# Nanobody variants against a phage tail assembly protein

The target was a phage tail assembly protein from Bacillales: MKIEKQNAEEQTLNQNQEKEIVNEVLVQVGENETENKNPEIIIVPIKRPIDFDGTFLNEVKLDFTQMTGTQILKIDAELRAMGTGFDDLWNQTVILKLMSRASGLLEEDLKRLHGADYLEVAFRTRNFFIQW

The starting nanobody, numbered sequentially like the target, was: QVQLVESGGGVVQPGRSLRLSCAASGFTVGYLAMGWYRQAPGKQRELVASIRGLGGGTNYADSVKGRFTISRDNSKNTMYLQMNSLKPEDTAVYYCAKLFGDSDTFAAYWGQGTQVTVSS

Computed backbone of the complex, before any changes:
Amino acid sequence: MKIEKQNAEEQTLNQNQEKEIVNEVLVQVGENETENKNPEIIIVPIKRPIDFDGTFLNEVKLDFTQMTGTQILKIDAELRAMGTGFDDLWNQTVILKLMSRASGLLEEDLKRLHGADYLEVAFRTRNFFIQW
Amino acid sequence: QVQLVESGGGVVQPGRSLRLSCAASGFTVGYLAMGWYRQAPGKQRELVASIRGLGGGTNYADSVKGRFTISRDNSKNTMYLQMNSLKPEDTAVYYCAKLFGDSDTFAAYWGQGTQVTVSS
């Protein structure tokens, strides 16, 4: 019984604070289900922004709405030219090419992200295709 | 929603200059793969210039190299095409586009286009 959180502290949790915590959880769940009116667009906040000449890359927008099978086949052709293949969605080169297409950022620029930020973008990219 | 709006087209004499603008909304222009295409009557749409990445690397079609310059102003969220020494062969509808990332010249989104006519 952890969801409503208990009880417990319950009363010391004043009603407003407990309501706010529950509302935040419900809003997040609801936002994922209701406010995500276009599940093909994912905004990934970047925790260590890239700075170039005073402009910050502080989020990555993944837009899958225009990514058809044509883009998948183009990625496959690129991989074959590199002597590899479109193995699966855990192949880091595959994911990088998908992230680059969906974000419009160069692979070179995505590689400049802090590793934790990179992996979050990669996770969201992979997860989109797995859960579609 | 992604929206791209071109402006700056018109009718000019050969040898003159025009500057096209592409105002973007729904995304930030800076550091993304963006480009200018053109389509002359009866011809396929062709990529004229692109600008990509944090370094702003540019690429041009051979027919416009040295005459056209693509640029962007991130503070205005706007991309530009400076077209110098215009020729009748440059007559076309010019489109601004948001491209897919690396190694792809295909556009994901298009503007509505602006007409450029070069004639005496």
């Amino acid at each position: 019984m952890k969801i409503e959180k208990q009880n417990a502290e319950e009363q010391t949790l004043n009603q407003n604070q407990e309501k706010e915590i529950v509302n935040e959880v419900l809003v997040q769940v609801g936002e994922n289900e209701t406010e995500n009116k276009n599940p093909e667009i994912i905004i990934v906040p970047i925790k260590r922004p890239i700075d170039f000449d005073g402009t910050f890359l502080n989020e990555v927008k993944l837009d899958f709405t225009q990514m058809t099978g044509t883009q998948i086949l183009k990625i496959d052709a690129e991989l074959r030219a590199m002597g590899t293949g479109f193995d699966d969605l855990w192949n880091q080169t595959v994911i990088l090419k998908l992230m680059s297409r969906a974000s419009g950022l160069l692979e070179e620029d995505l590689k400049r992200l802090h590793g934790a930020d990179y992996l979050e973008v990669a996770f969201r990219t992979r997860n989109f295709f797995i859960q579609w | 929603q992604v929206q791209l709006v071109e402006s700056g087209g018109g009718v000019v004499q050969p040898g003159r200059s025009l500057r096209l603008s592409c105002a973007a909304s729904g995304f930030t222009v800076g550091y993304l793969a963006m480009g200018w295409y053109r389509q002359a009557p009866g011809k396929q749409r062709e990529l004229v210039a692109s600008i990509r990445g944090l370094g702003g690397g540019t690429n041009y079609a051979d027919s416009v190299k040295g005459r056209f310059t693509i640029s962007r102003d991130n503070s205005k969220n706007t991309m530009y095409l400076q077209m110098n020494s215009l020729k009748p062969e440059d007559t076309a509808v010019y489109y601004c586009a948001k491209l897919f990332g690396d190694s792809d010249t295909f556009a994901a989104y298009w503007g509505q286009g602006t007409q450029v006519t070069v004639s005496s």

All structures and effects on binding described here were computed, and none was tested experimentally.

## CDR2 and the centre of CDR3

The first round combined the binder edits Arg52Trp/Phe100Asp and was far inferior to the starting design by the score. In CDR2, Arg52 had rested against target Leu106, while Phe100 in CDR3 had lain against target Gln66, Gln71 and Arg101. The variant could not be placed reliably on the target, and the two edits' contributions could not be separated.

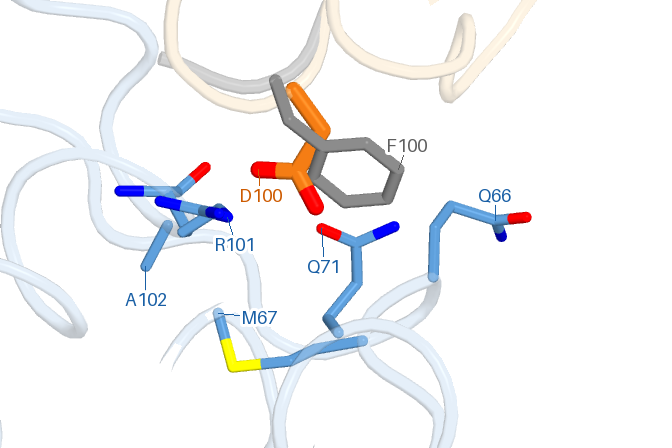
Phe100Asp laid onto the earlier pose near target Gln66, Gln71 and Arg101, with the old side chain gray, the new one orange and target residues blue. Each close-up shows one of several predicted models, with close polar atoms joined by dashes; the discussion ignores those that don't recur across predictions.

Asp102Phe, in round two, also scored far below the starting design. Binder Asp102 had contacted target Leu106 and Glu107 and hydrogen-bonded to the Glu107 backbone. No dependable binding mode emerged for the variant. Phenylalanine removed a close pairing of negative charges, but its inability to accept that hydrogen bond may have mattered more.

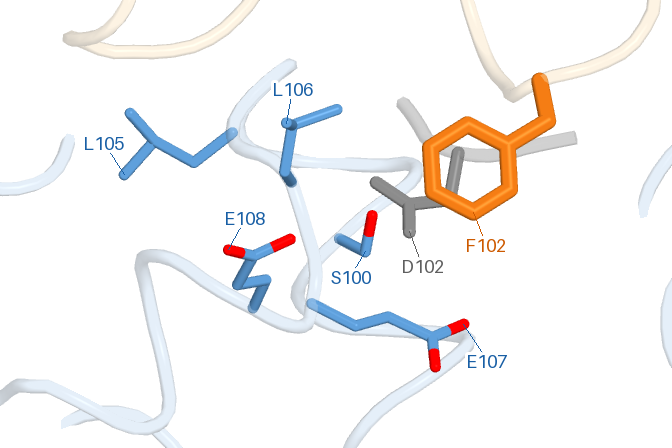
Asp102Phe superimposed on the earlier pose beside target Ser100, Leu106 and Glu107.

Round three introduced Ser103Asp, which was superior by the score and gave the best design so far. Binder Ser103 had made no stable contact, whereas the aspartate hydrogen-bonded to target Gln71 and lay against target Lys74, forming a salt bridge. Pairing a carboxylate with these two helical residues probably accounted for the predicted gain. The edit was carried forward.

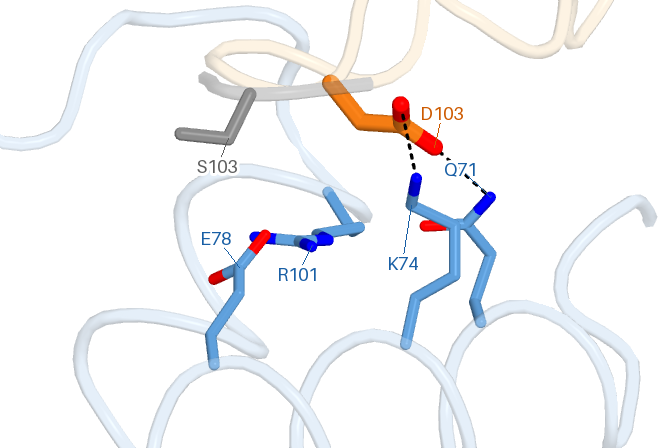
Ser103Asp with target Gln71, Lys74, Glu78 and Arg101.

In round four, Asp102Asn proved far inferior to the best design so far. Binder Asp102 had kept its earlier contacts and now also bonded through its backbone to target Ser100, but with asparagine the modelled complex became uncertain. The two side chains are similar in size, which suggested that the site favored the carboxylate itself, perhaps as a stronger acceptor for the backbone of target Glu107.

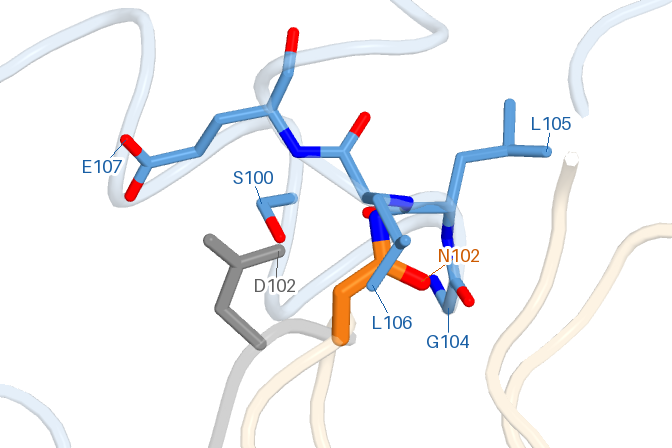
Asp102Asn laid onto the earlier pose near target Ser100, Leu106 and Glu107.

Gly101Ile followed in round five and was inferior by a wide margin. Binder Gly101 had only grazed target Ser100, Gly104, Leu105 and Leu106, and the variant had no well-defined position. A branched side chain may not have fitted where CDR3 passed this target loop.

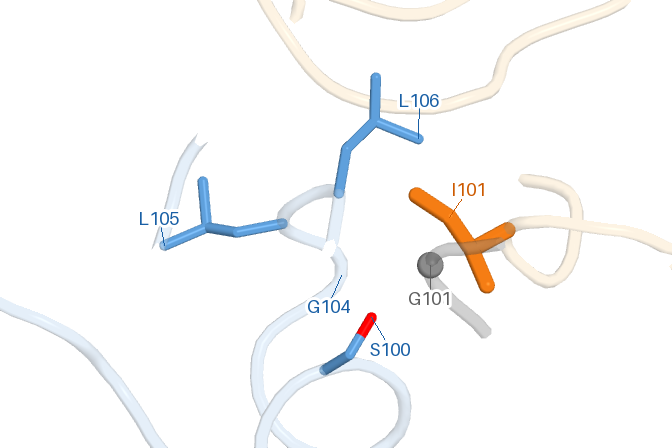
Gly101Ile beside target Ser100, Gly104, Leu105 and Leu106.

Round six tested Phe100Gln, with a score far inferior to that of the best design so far. The binder's ring had offered a broad surface to target Gln66, Gln71 and Arg101. Glutamine could in principle hydrogen-bond to these polar neighbors, yet no reliable complex was predicted, suggesting that they were better served by a flat, nonpolar face.

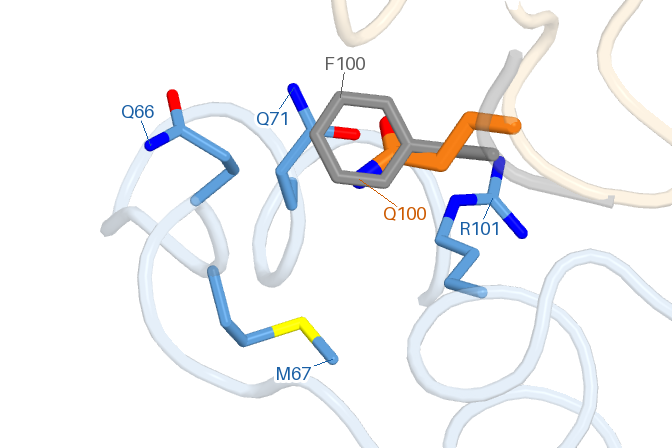
Phe100Gln among target Gln66, Met67, Gln71 and Arg101.

Phe100Asp, made alone in round seven, was likewise far inferior. It removed the same ring and left the binder's placement unresolved, despite the possibility of a salt bridge with target Arg101. This edit could therefore have sufficed for the result of round one, although the effect of Arg52Trp remained unknown.

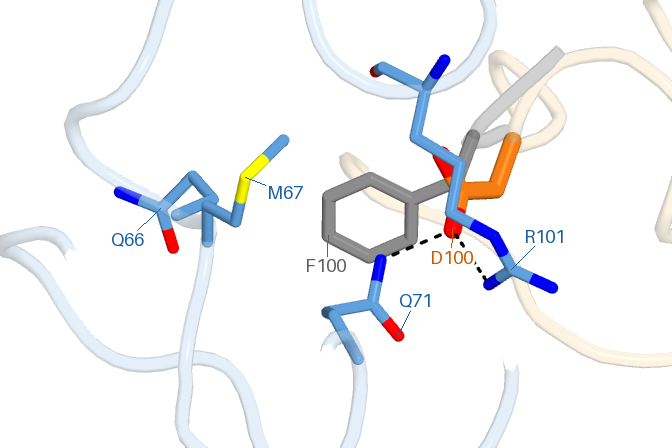
Phe100Asp among target Gln66, Met67, Gln71 and Arg101.

## The flanks of CDR3 and the CDR1 surface

Round eight paired Leu99Tyr/Tyr109Phe and was much inferior by the score. Binder Leu99 had lightly touched target Gly104, while binder Tyr109 had hydrogen-bonded to target Asp63 and Thr65 and leaned against Asp63 and Gln66. The variant yielded no trustworthy arrangement. Added bulk at position 99, loss of the hydroxyl at position 109, or both could have been responsible.

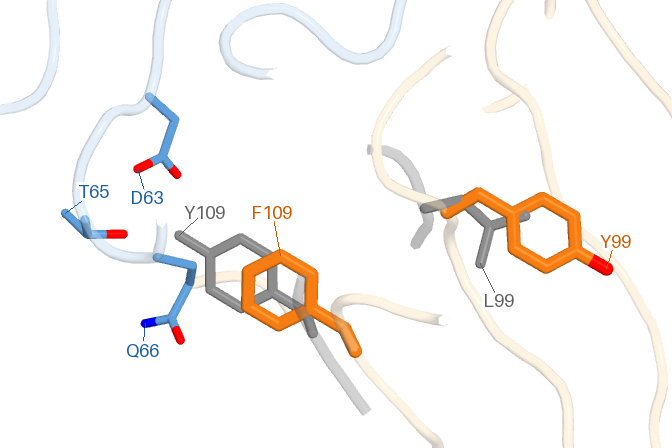
Leu99Tyr/Tyr109Phe with target Asp63, Thr65 and Gln66.

The ninth round, Tyr31Ile/Gly101Leu, also fell far short of the best design so far. In CDR1, Tyr31 had covered target Phe52, Thr55, Leu57 and Leu105, a largely hydrophobic patch, and binder Gly101 had skirted the loop around target Gly104. The new contacts could not be established. Crowding at position 101 would agree with round five, but loss of the tyrosine might also have contributed.

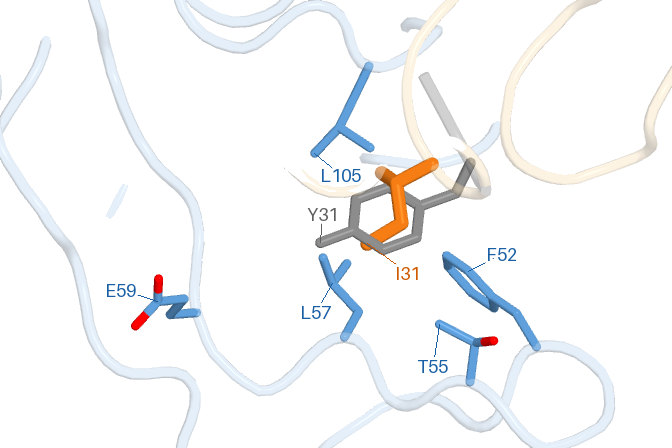
Tyr31Ile placed on the earlier pose near target Phe52, Thr55, Leu57 and Leu105.

With Leu32Phe, round ten gave a far inferior score. Binder Leu32 had sat against target Gly104 and Leu105, and the variant lacked a convincing fit. The larger, rigid ring was possibly too bulky beside the backbone hydrogen bond between binder Ala33 and target Gly104.

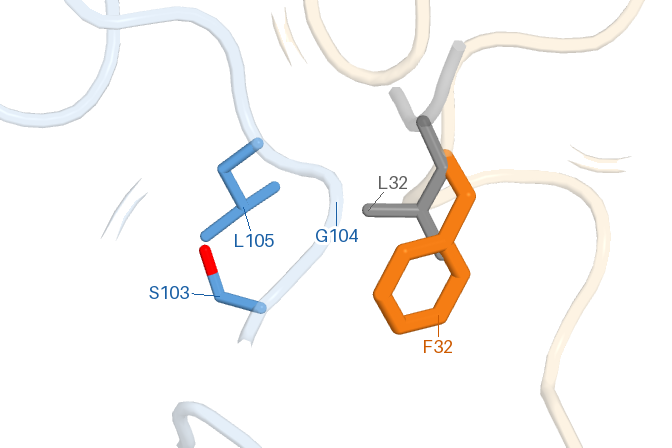
Leu32Phe beside target Ser103, Gly104 and Leu105.

Round eleven made Leu32Thr, which was superior by the score and joined Ser103Asp in the best design so far. Threonine retained the contact with target Gly104 but gave up that with Leu105, so added contact at this position did not explain the gain. Together with round ten, the result suggested that a compact side chain sat more comfortably against this loop.

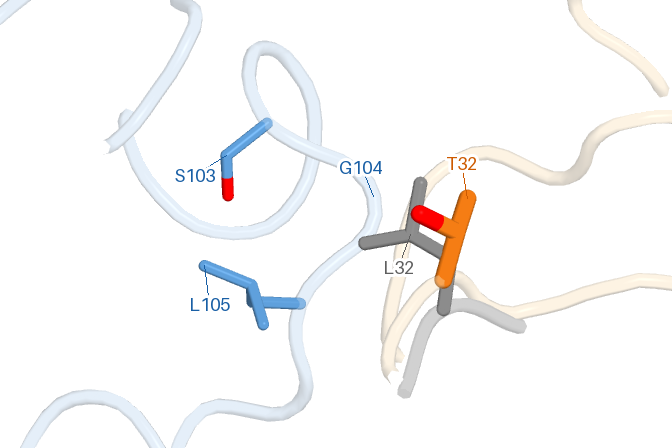
Leu32Thr beside target Ser103, Gly104 and Leu105.

## The target's Ser100 to Glu107 segment and the surrounding surface

Gly101Asp/Asp102Arg, in round twelve, was far inferior to the best design so far. Binder Asp102 had by then bonded to target Ser100 through both side chain and backbone, besides bonding to the Glu107 backbone, and binder Gly101 still brushed the same segment. No credible complex was obtained. Arginine might have complemented target Glu107, but the edits removed the carboxylate and enlarged the glycine at once, so neither could be singled out.

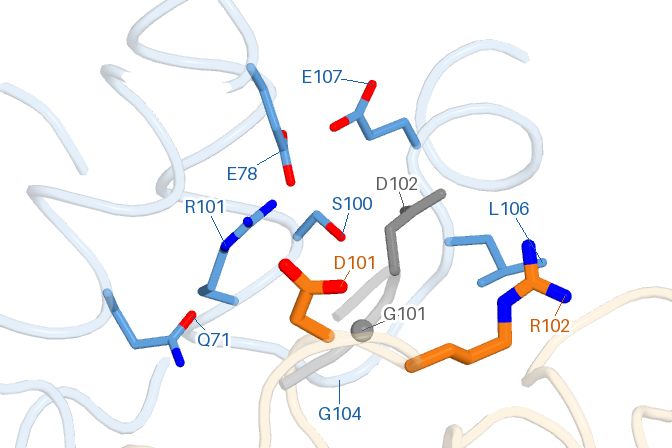
Gly101Asp/Asp102Arg laid onto the earlier pose near target Ser100, Gly104, Leu106 and Glu107.

In round thirteen, Gly30His was inferior by the score and was not retained. Binder Gly30 had made only glancing contact with target Thr55, whereas histidine packed against it and hydrogen-bonded to the backbone of target Phe52. Elsewhere, binder Ala108 lost its contact with target Gln66. The new CDR1 interactions may thus have come at the expense of the fit of CDR3.

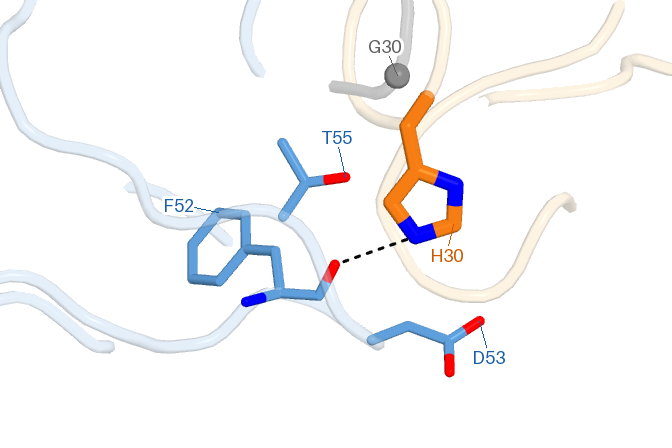
Gly30His with target Phe52, Asp53 and Thr55.

Asp102Leu left the design of round fourteen far inferior by the score. Leucine could not reproduce the aspartate's side-chain hydrogen bonds to target Ser100 and the Glu107 backbone, and the binding mode became indeterminate. As with phenylalanine and asparagine, relief of the like-charge pairing apparently did not compensate for losing the carboxylate.

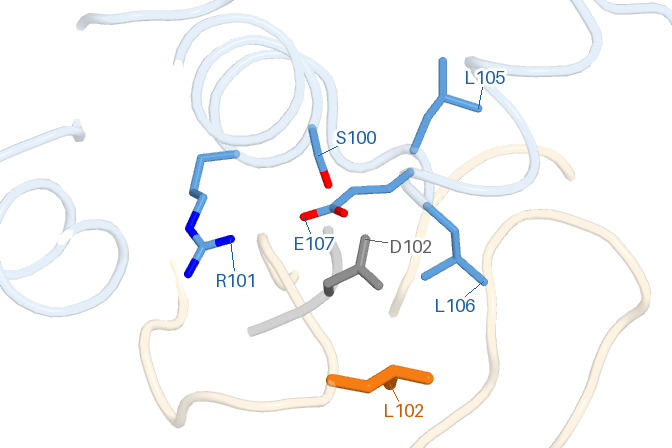
Asp102Leu superimposed on the earlier pose near target Ser100, Leu106 and Glu107.

Round fifteen combined Gly57Arg/Phe106Gly, and the pair was superior by the score and was kept. In CDR2, Gly57 had lacked a persistent contact, and the arginine only just reached target Leu106. Binder Phe106 had lain against target Thr70 and Lys74, whereas the glycine merely grazed Lys74. Binder Asp103 also stopped packing against that lysine, although their salt bridge persisted. These contacts did not explain the gain, and neither edit was tested alone.

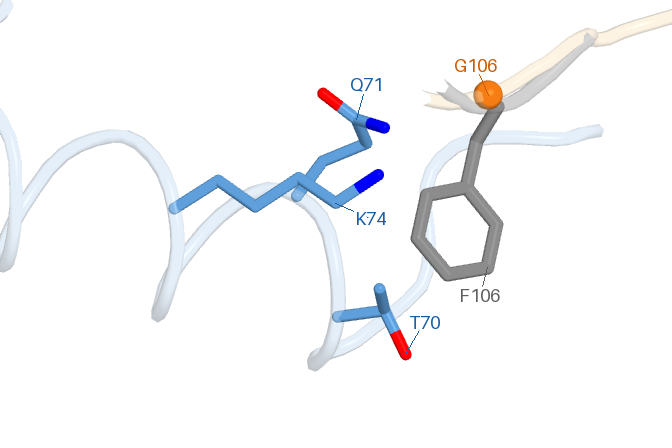
Phe106Gly near target Thr70, Gln71 and Lys74.

## The interface as a whole

The best design overall carried Leu32Thr/Gly57Arg/Ser103Asp/Phe106Gly. It was far superior to the starting design by the score, and its interface was predicted with confidence.

Its sequence was: QVQLVESGGGVVQPGRSLRLSCAASGFTVGYTAMGWYRQAPGKQRELVASIRGLGGRTNYADSVKGRFTISRDNSKNTMYLQMNSLKPEDTAVYYCAKLFGDDDTGAAYWGQGTQVTVSS

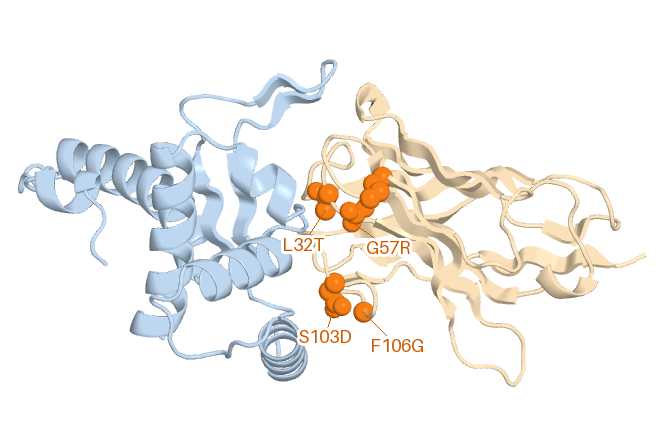
The final complex, with the target pale blue, the binder pale orange and the side chains that differ from the start shown as orange spheres.

The predictions favored a binder anchored through CDR3, with an aromatic ring at position 100 against target Gln66, Gln71 and Arg101, followed by glycine at 101. They also favored two aspartates, one at 102 bonding to target Ser100 and the Glu107 backbone, and one at 103 engaging target Gln71 and Lys74. In CDR1, a compact residue such as threonine was preferred at position 32, beside the backbone bond from Ala33 to target Gly104.

Other modelled contacts were never tested in isolation. Binder Tyr31 lay on target Thr55, Leu57 and Leu105, binder Arg52 on target Leu106, and binder Leu54 on target Phe52 and Asp109. Hydrogen bonds joined binder Thr105 to target Lys74 and binder Tyr109 to target Asp63 and Thr65. The binder's Arg57 and Gly106 were supported only as a pair.

On the binder, the predictions argued against polar replacements for Phe100, added bulk at positions 30, 32 and 101, and replacing Asp102, even though it lay near another negative charge.